Client: My target is an SgcJ/EcaC family oxidoreductase from Streptomyces, possibly just one domain, and my binder is a nanobody.

Target: MIRMTTETADVNSIKQVVATVERTQRTRDAEGFLALFHPDAVWTTAHGKVLIGFDAIAEFTRAVLPTASWDGEVTYEAVHTQFLRPDVAAVKVRQIYHSAEGDTEGAPLYVMTRQDDGRWLLHACQNTEVQVG

Starting nanobody: QVQLQESGGGLVQAGGSLRLSCAASGSIFSANIMGWYRQAPGKQRELVAAINNVGYKTYANSVKGRFTISRDNAANTVYLQMNSLKPEDTAVYYCNVEDVKNPIIEEEYWGQGTQVTVSS

Where do they meet?

Consultant: The site spans a helical stretch around target Phe60 and Val64, the following loop with Trp70, and strands and loops bearing His47, Lys49 and Tyr97. Numbering is sequential along each chain, not an antibody scheme. All structures here are models, and their effects on binding are computed rather than measured. The best design so far, called the parent, is the basis for each variant.

Client: What's the binding verdict on p.Lys57Thr + p.Glu98Tyr?

Consultant: Favorable: stronger predicted binding, so this becomes the parent. In CDR3, Glu98 forms a salt bridge with target Lys49. Tyrosine gives that up but hydrogen-bonds to target Thr45 and lies against His47, Lys49 and Phe60. Position 57 in CDR2 has no lasting contact either way. The ring's broader reach plausibly helps, though neither mutation is tested alone.

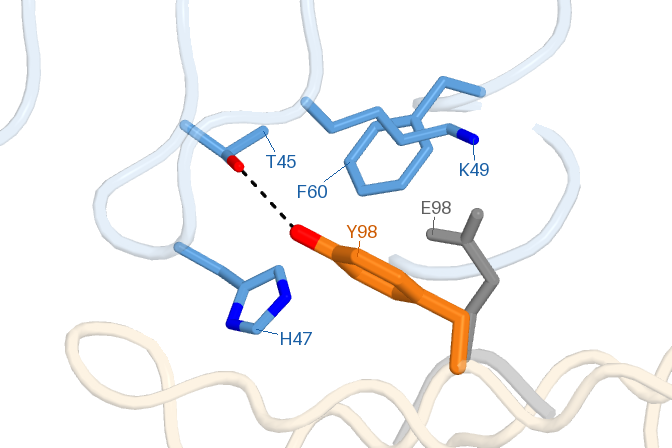
The p.Glu98Tyr site with target Thr45, His47, Lys49 and Phe60, showing the old side chain in gray, the new in orange and target residues in blue. Only one of the repeated predictions is pictured each time, with dashes for its possible hydrogen bonds; only those that persist from model to model count as bonds in the text.

Client: Does p.Val100Trp + p.Asn102Tyr leave binding unchanged?

Consultant: No, predicted binding drops sharply, and the parent stays. In its CDR3, Val100 nestles against target Val64 and Trp70, with a backbone hydrogen bond to the latter, while Asn102 rests on target Tyr97. The variant cannot be placed reliably, so crowding by the larger rings is only a guess.

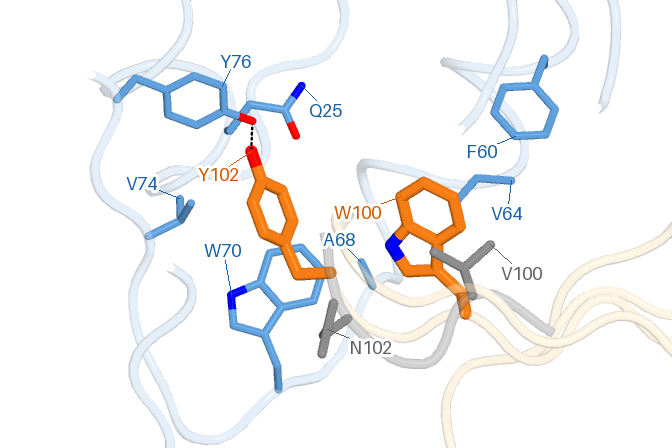
The p.Val100Trp + p.Asn102Tyr sites with target Phe60, Val64, Trp70 and nearby residues.

Client: Would p.Ser30Tyr + p.Ile33Val bind any differently from the parent?

Consultant: Yes, more weakly in the model, so both CDR1 mutations are dropped. Ser30 hydrogen-bonds to target Ser69, which tyrosine only grazes. Ile33 covers target Phe60, Ala63 and Val64, whereas the shorter valine reaches just Ala63. CDR3 also loses its backbone bonds to target Trp70. Either mutation could be responsible.

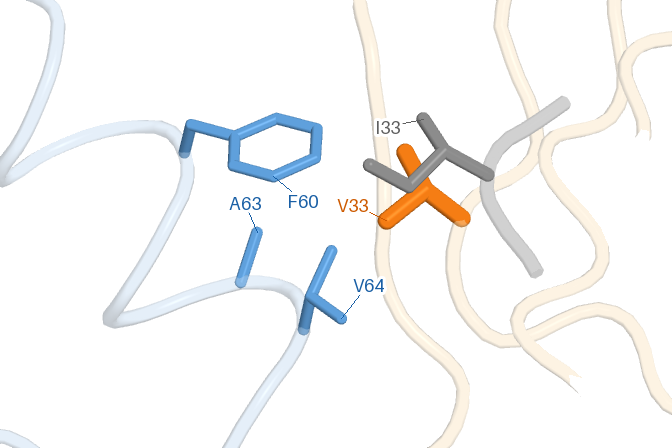
The p.Ile33Val site with target Phe60, Ala63 and Val64.

Client: Determine whether binding rises after p.Pro103Arg.

Consultant: No, it is predicted to fall steeply, and the parent stands. Pro103 in CDR3 sits against target Trp70, Val74 and Tyr97. With arginine, no dependable arrangement emerges. A long, charged side chain probably suits this hydrophobic patch poorly, and the loop loses proline's rigidity.

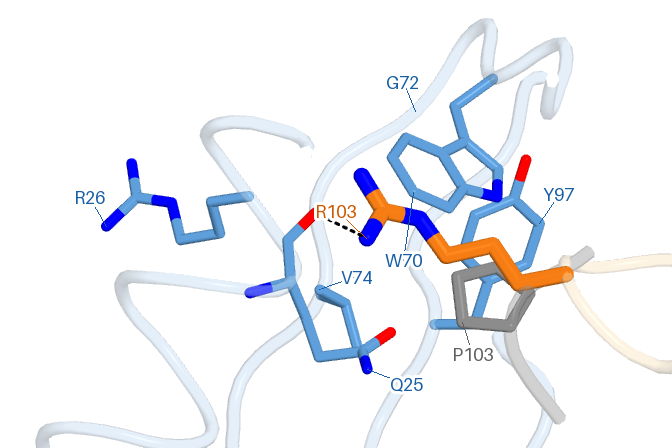
The p.Pro103Arg site with target Trp70, Val74, Tyr97 and nearby residues.

Client: How does p.Phe29Ser come out?

Consultant: Favorably: binding is computed to strengthen, making this the parent. Phe29 in CDR1 has no persistent target contact, and serine merely brushes target Trp70. The contacts don't explain the gain.

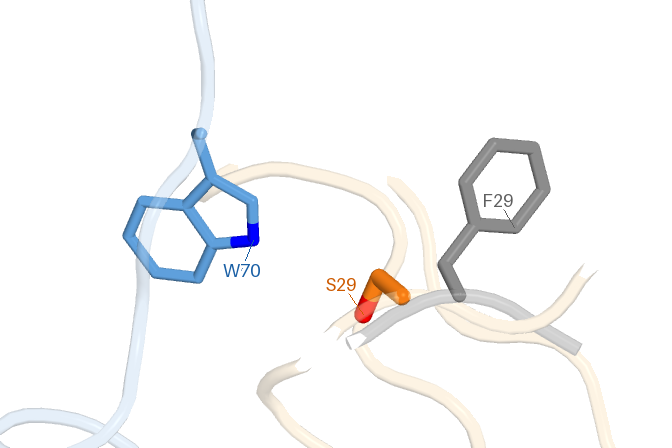
The p.Phe29Ser site with target Trp70.

Client: Is binding the same after p.Tyr98Leu + p.Ile105Leu?

Consultant: No, predicted binding goes down, so neither is kept. Leu98 still touches target Lys49 and Phe60, but lacks tyrosine's contact with His47 and hydrogen bond to Thr45. Further along CDR3, Leu105 retains isoleucine's contacts with target Thr104 and Glu129 and adds His47. Losing the tyrosine is the likelier cause, though unproven, and binder Glu108 also loses its bond to target His47.

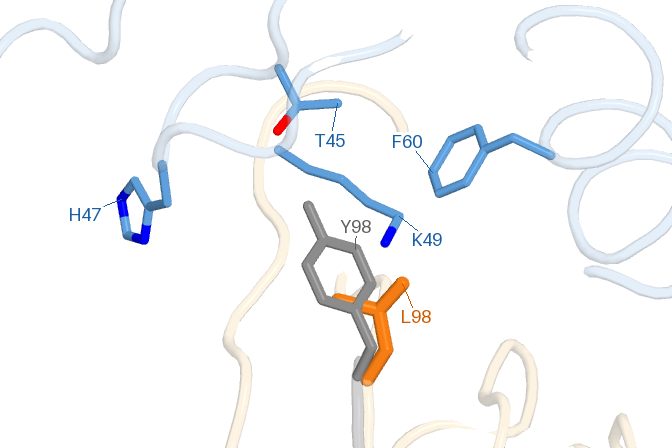
The p.Tyr98Leu site with target Thr45, His47, Lys49 and Phe60.

Client: Would p.Tyr98Glu + p.Val100Phe change how the parent binds?

Consultant: Yes, it is expected to bind far more weakly, and is discarded. Glu98 regains the salt bridge to target Lys49 but forfeits the ring's packing and the Thr45 bond. Phe100 keeps target Val64 and the backbone bond to Trp70, yet trades packing against Trp70 for Phe60. Both variants with an aromatic at 100 fare badly, suggesting a preference for something compact, although each carries a second mutation.

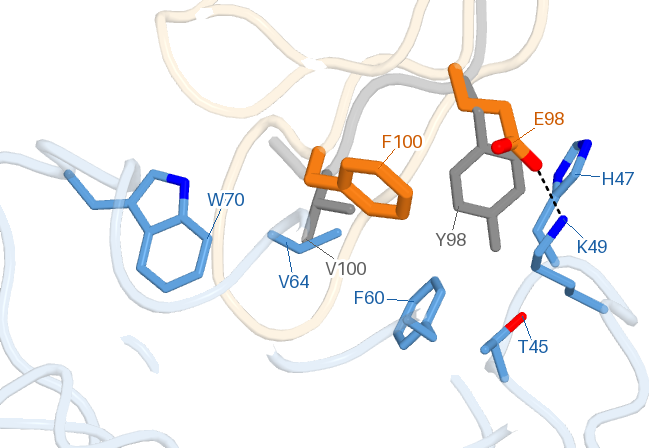
The p.Tyr98Glu + p.Val100Phe sites with target Thr45, His47, Lys49, Phe60, Val64 and Trp70.

Client: Tell me whether binding rises with p.Ser30Val + p.Thr58Ser.

Consultant: No, it falls in the prediction, and the parent remains. Ser30 hydrogen-bonds to target Ser69 and the backbone at Thr67 and Ser69. Valine, lacking a hydroxyl, only skims them, and binder Ala31 slips off target Trp70. In CDR2, Ser58 preserves threonine's hydrogen bond to target Glu59, so suspicion falls mainly on position 30.

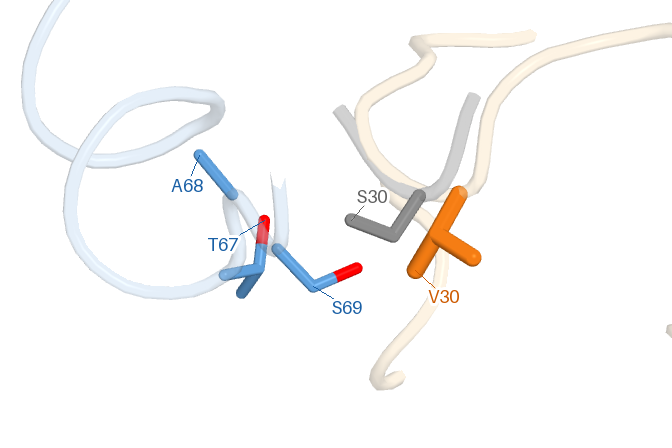
The p.Ser30Val site with target Thr67, Ala68 and Ser69.

Client: What's the verdict on p.Thr58Ile?

Consultant: Indifferent: no real change in predicted binding, so threonine stays. Isoleucine replaces the hydrogen bond to target Glu59 with simple packing, while binder Tyr56 takes over from Asn52 in leaning on target Ala63. That hydrogen bond appears replaceable.

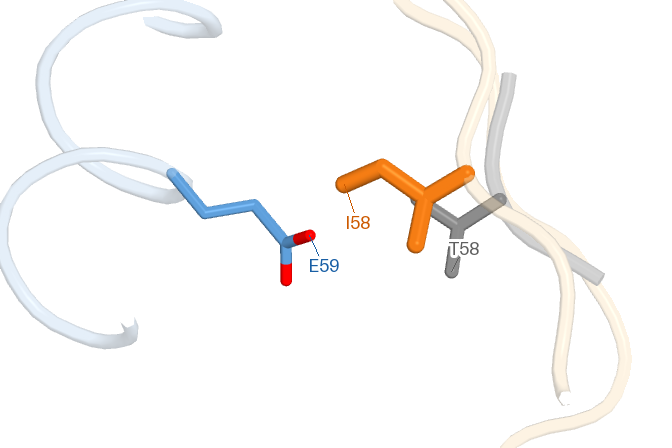
The p.Thr58Ile site with target Glu59.

Client: Does p.Ala31Val + p.Glu108Trp leave binding as it is?

Consultant: No, modelled binding goes down a long way, and neither carries forward. In CDR1, Val31 touches target Ala68 and Trp70 as alanine does, but neighboring Ser30 loses its bonds to the target backbone. In CDR3, Trp108 rests on target Lys49, abandoning glutamate's packing and hydrogen bond with His47. Added bulk at either position could be disruptive.

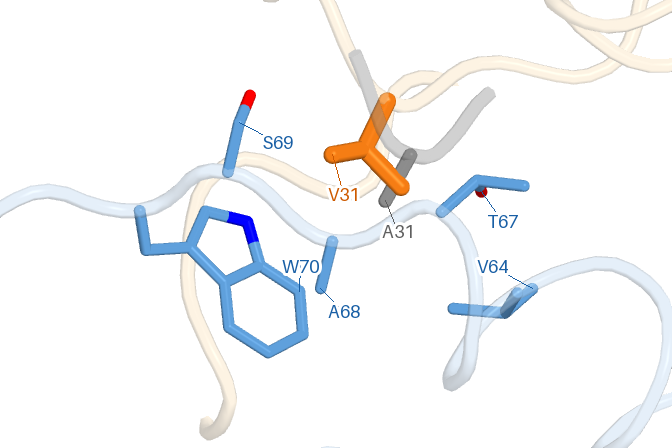
The p.Ala31Val site with target Val64 and Thr67 through Trp70.

Client: Would p.Pro103Ile bind differently from the parent?

Consultant: Yes, much more weakly by prediction, so proline stays. Isoleucine keeps target Trp70, Val74 and Tyr97 and even adds Gln25 and Tyr76, while binder Glu108 loses its bond to target His47. More contact need not mean a better design. Since arginine also fares badly, proline's compact ring and backbone constraint probably matter beyond hydrophobicity.

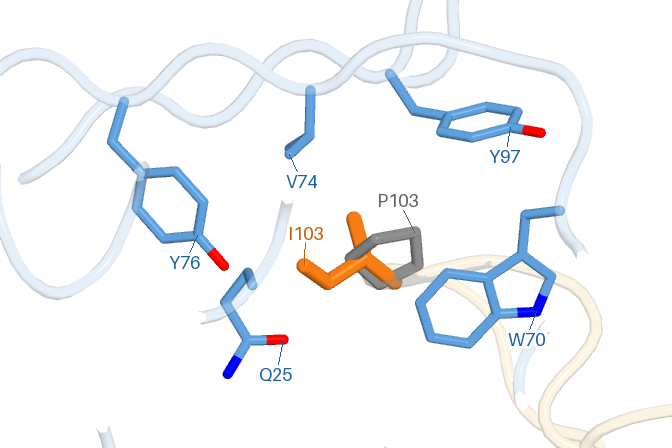
The p.Pro103Ile site with target Gln25, Trp70, Val74, Tyr76 and Tyr97.

Client: Determine whether binding rises after p.Thr58Lys.

Consultant: Yes, it is predicted to rise, and this becomes the parent. Lysine replaces threonine's hydrogen bond with packing and a salt bridge to target Glu59, although binder Ile33 loses touch with target Phe60. Since isoleucine's packing brings no gain, the complementary charge is the likely benefit.

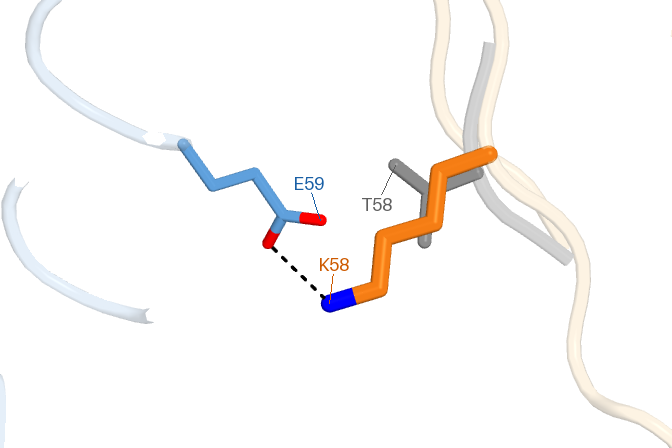
The p.Thr58Lys site with target Glu59.

Client: And the verdict on p.Ala31Asn + p.Ile104Gln?

Consultant: Unfavorable: far weaker predicted binding, so the parent is retained. Ala31 fits against target Ala68 and Trp70, while Ile104 in CDR3 lies across the target strands at Gln95 to Tyr97 and Thr104 to Gly106. The variant's placement is too uncertain to read contacts from. Both mutations put polar amides where nonpolar side chains pack, which may be the problem.

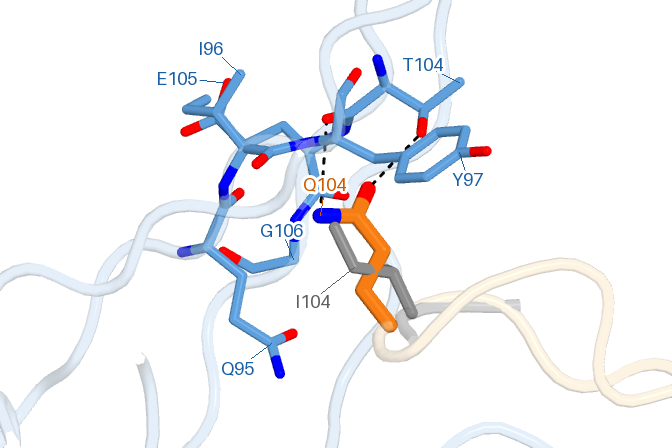
The p.Ile104Gln site with target Gln95 through Tyr97 and Thr104 through Gly106.

Client: Does p.Ile33Leu + p.Tyr56Met leave binding unchanged?

Consultant: No, computed binding goes up, giving a new parent. Ile33 touches target Ala63 and Val64, whereas leucine keeps Val64 and reaches Phe60 instead of Ala63. In CDR2, Met56 settles on target Ala63, where this parent's tyrosine has no consistent contact. Together they seem to cover the hydrophobic helix face better, but the credit can't be divided.

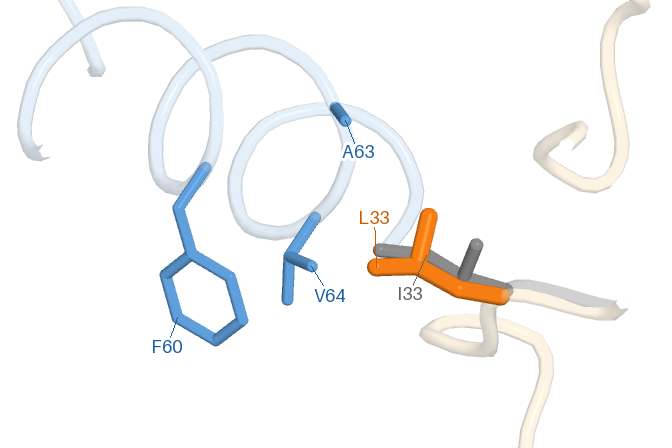
The p.Ile33Leu site with target Phe60, Ala63 and Val64.

Client: Would p.Glu108Thr bind any differently from the parent?

Consultant: Yes, more weakly in the model, so glutamate stays. Glu108 lies against target His47 and hydrogen-bonds to it, whereas threonine makes no stable contact, presumably being too short. A new backbone bond from binder Glu106 to target His47 apparently doesn't compensate.

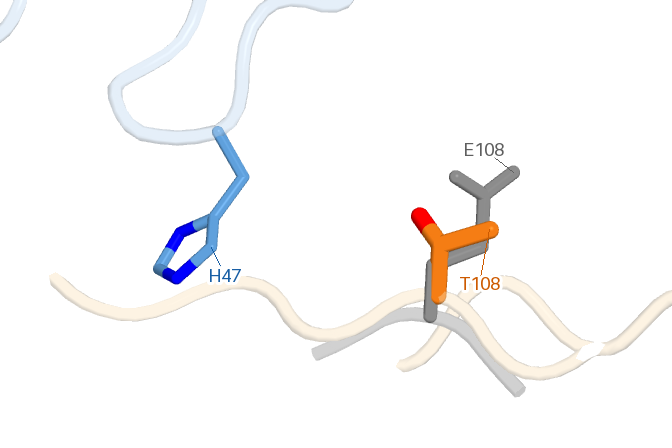
The p.Glu108Thr site with target His47.

Client: Which design is best overall?

Consultant: The one carrying p.Phe29Ser + p.Ile33Leu + p.Tyr56Met + p.Lys57Thr + p.Thr58Lys + p.Glu98Tyr. It is predicted to bind far better than the starting nanobody, with a confidently modelled interface.

Final nanobody: QVQLQESGGGLVQAGGSLRLSCAASGSISSANLMGWYRQAPGKQRELVAAINNVGMTKYANSVKGRFTISRDNAANTVYLQMNSLKPEDTAVYYCNVYDVKNPIIEEEYWGQGTQVTVSS

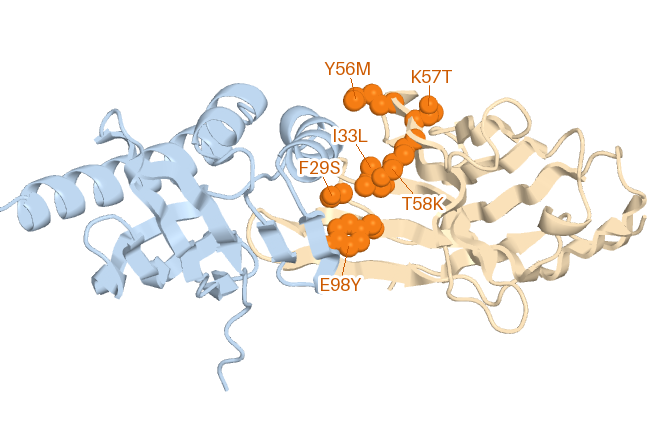
The whole final complex, with the target pale blue, the binder pale orange and side chains that differ from the start as orange spheres.

Client: So what does this target want from a binder?

Consultant: The predictions favor a compact, nonpolar CDR3 core: Val100 and Pro103 around target Trp70, and Ile104 across the strands beside target Tyr97. They favor binder Tyr98, offering a ring to target His47, Lys49 and Phe60 and a hydroxyl to Thr45. On the target helix, they favor binder Leu33 with Met56 over the hydrophobic face and a positive Lys58 opposite target Glu59. Binder Ser30 and Glu108 supply hydrogen bonds to target Ser69 and His47, respectively, while binder Ser29 helps for reasons unexplained.

They argue against replacing binder Pro103 or shortening Glu108. With less certainty, because those mutations come in pairs, they also disfavor aromatics at binder position 100, anything larger than alanine at 31, a polar residue at 104, valine at 33, and losing Ser30 or Tyr98.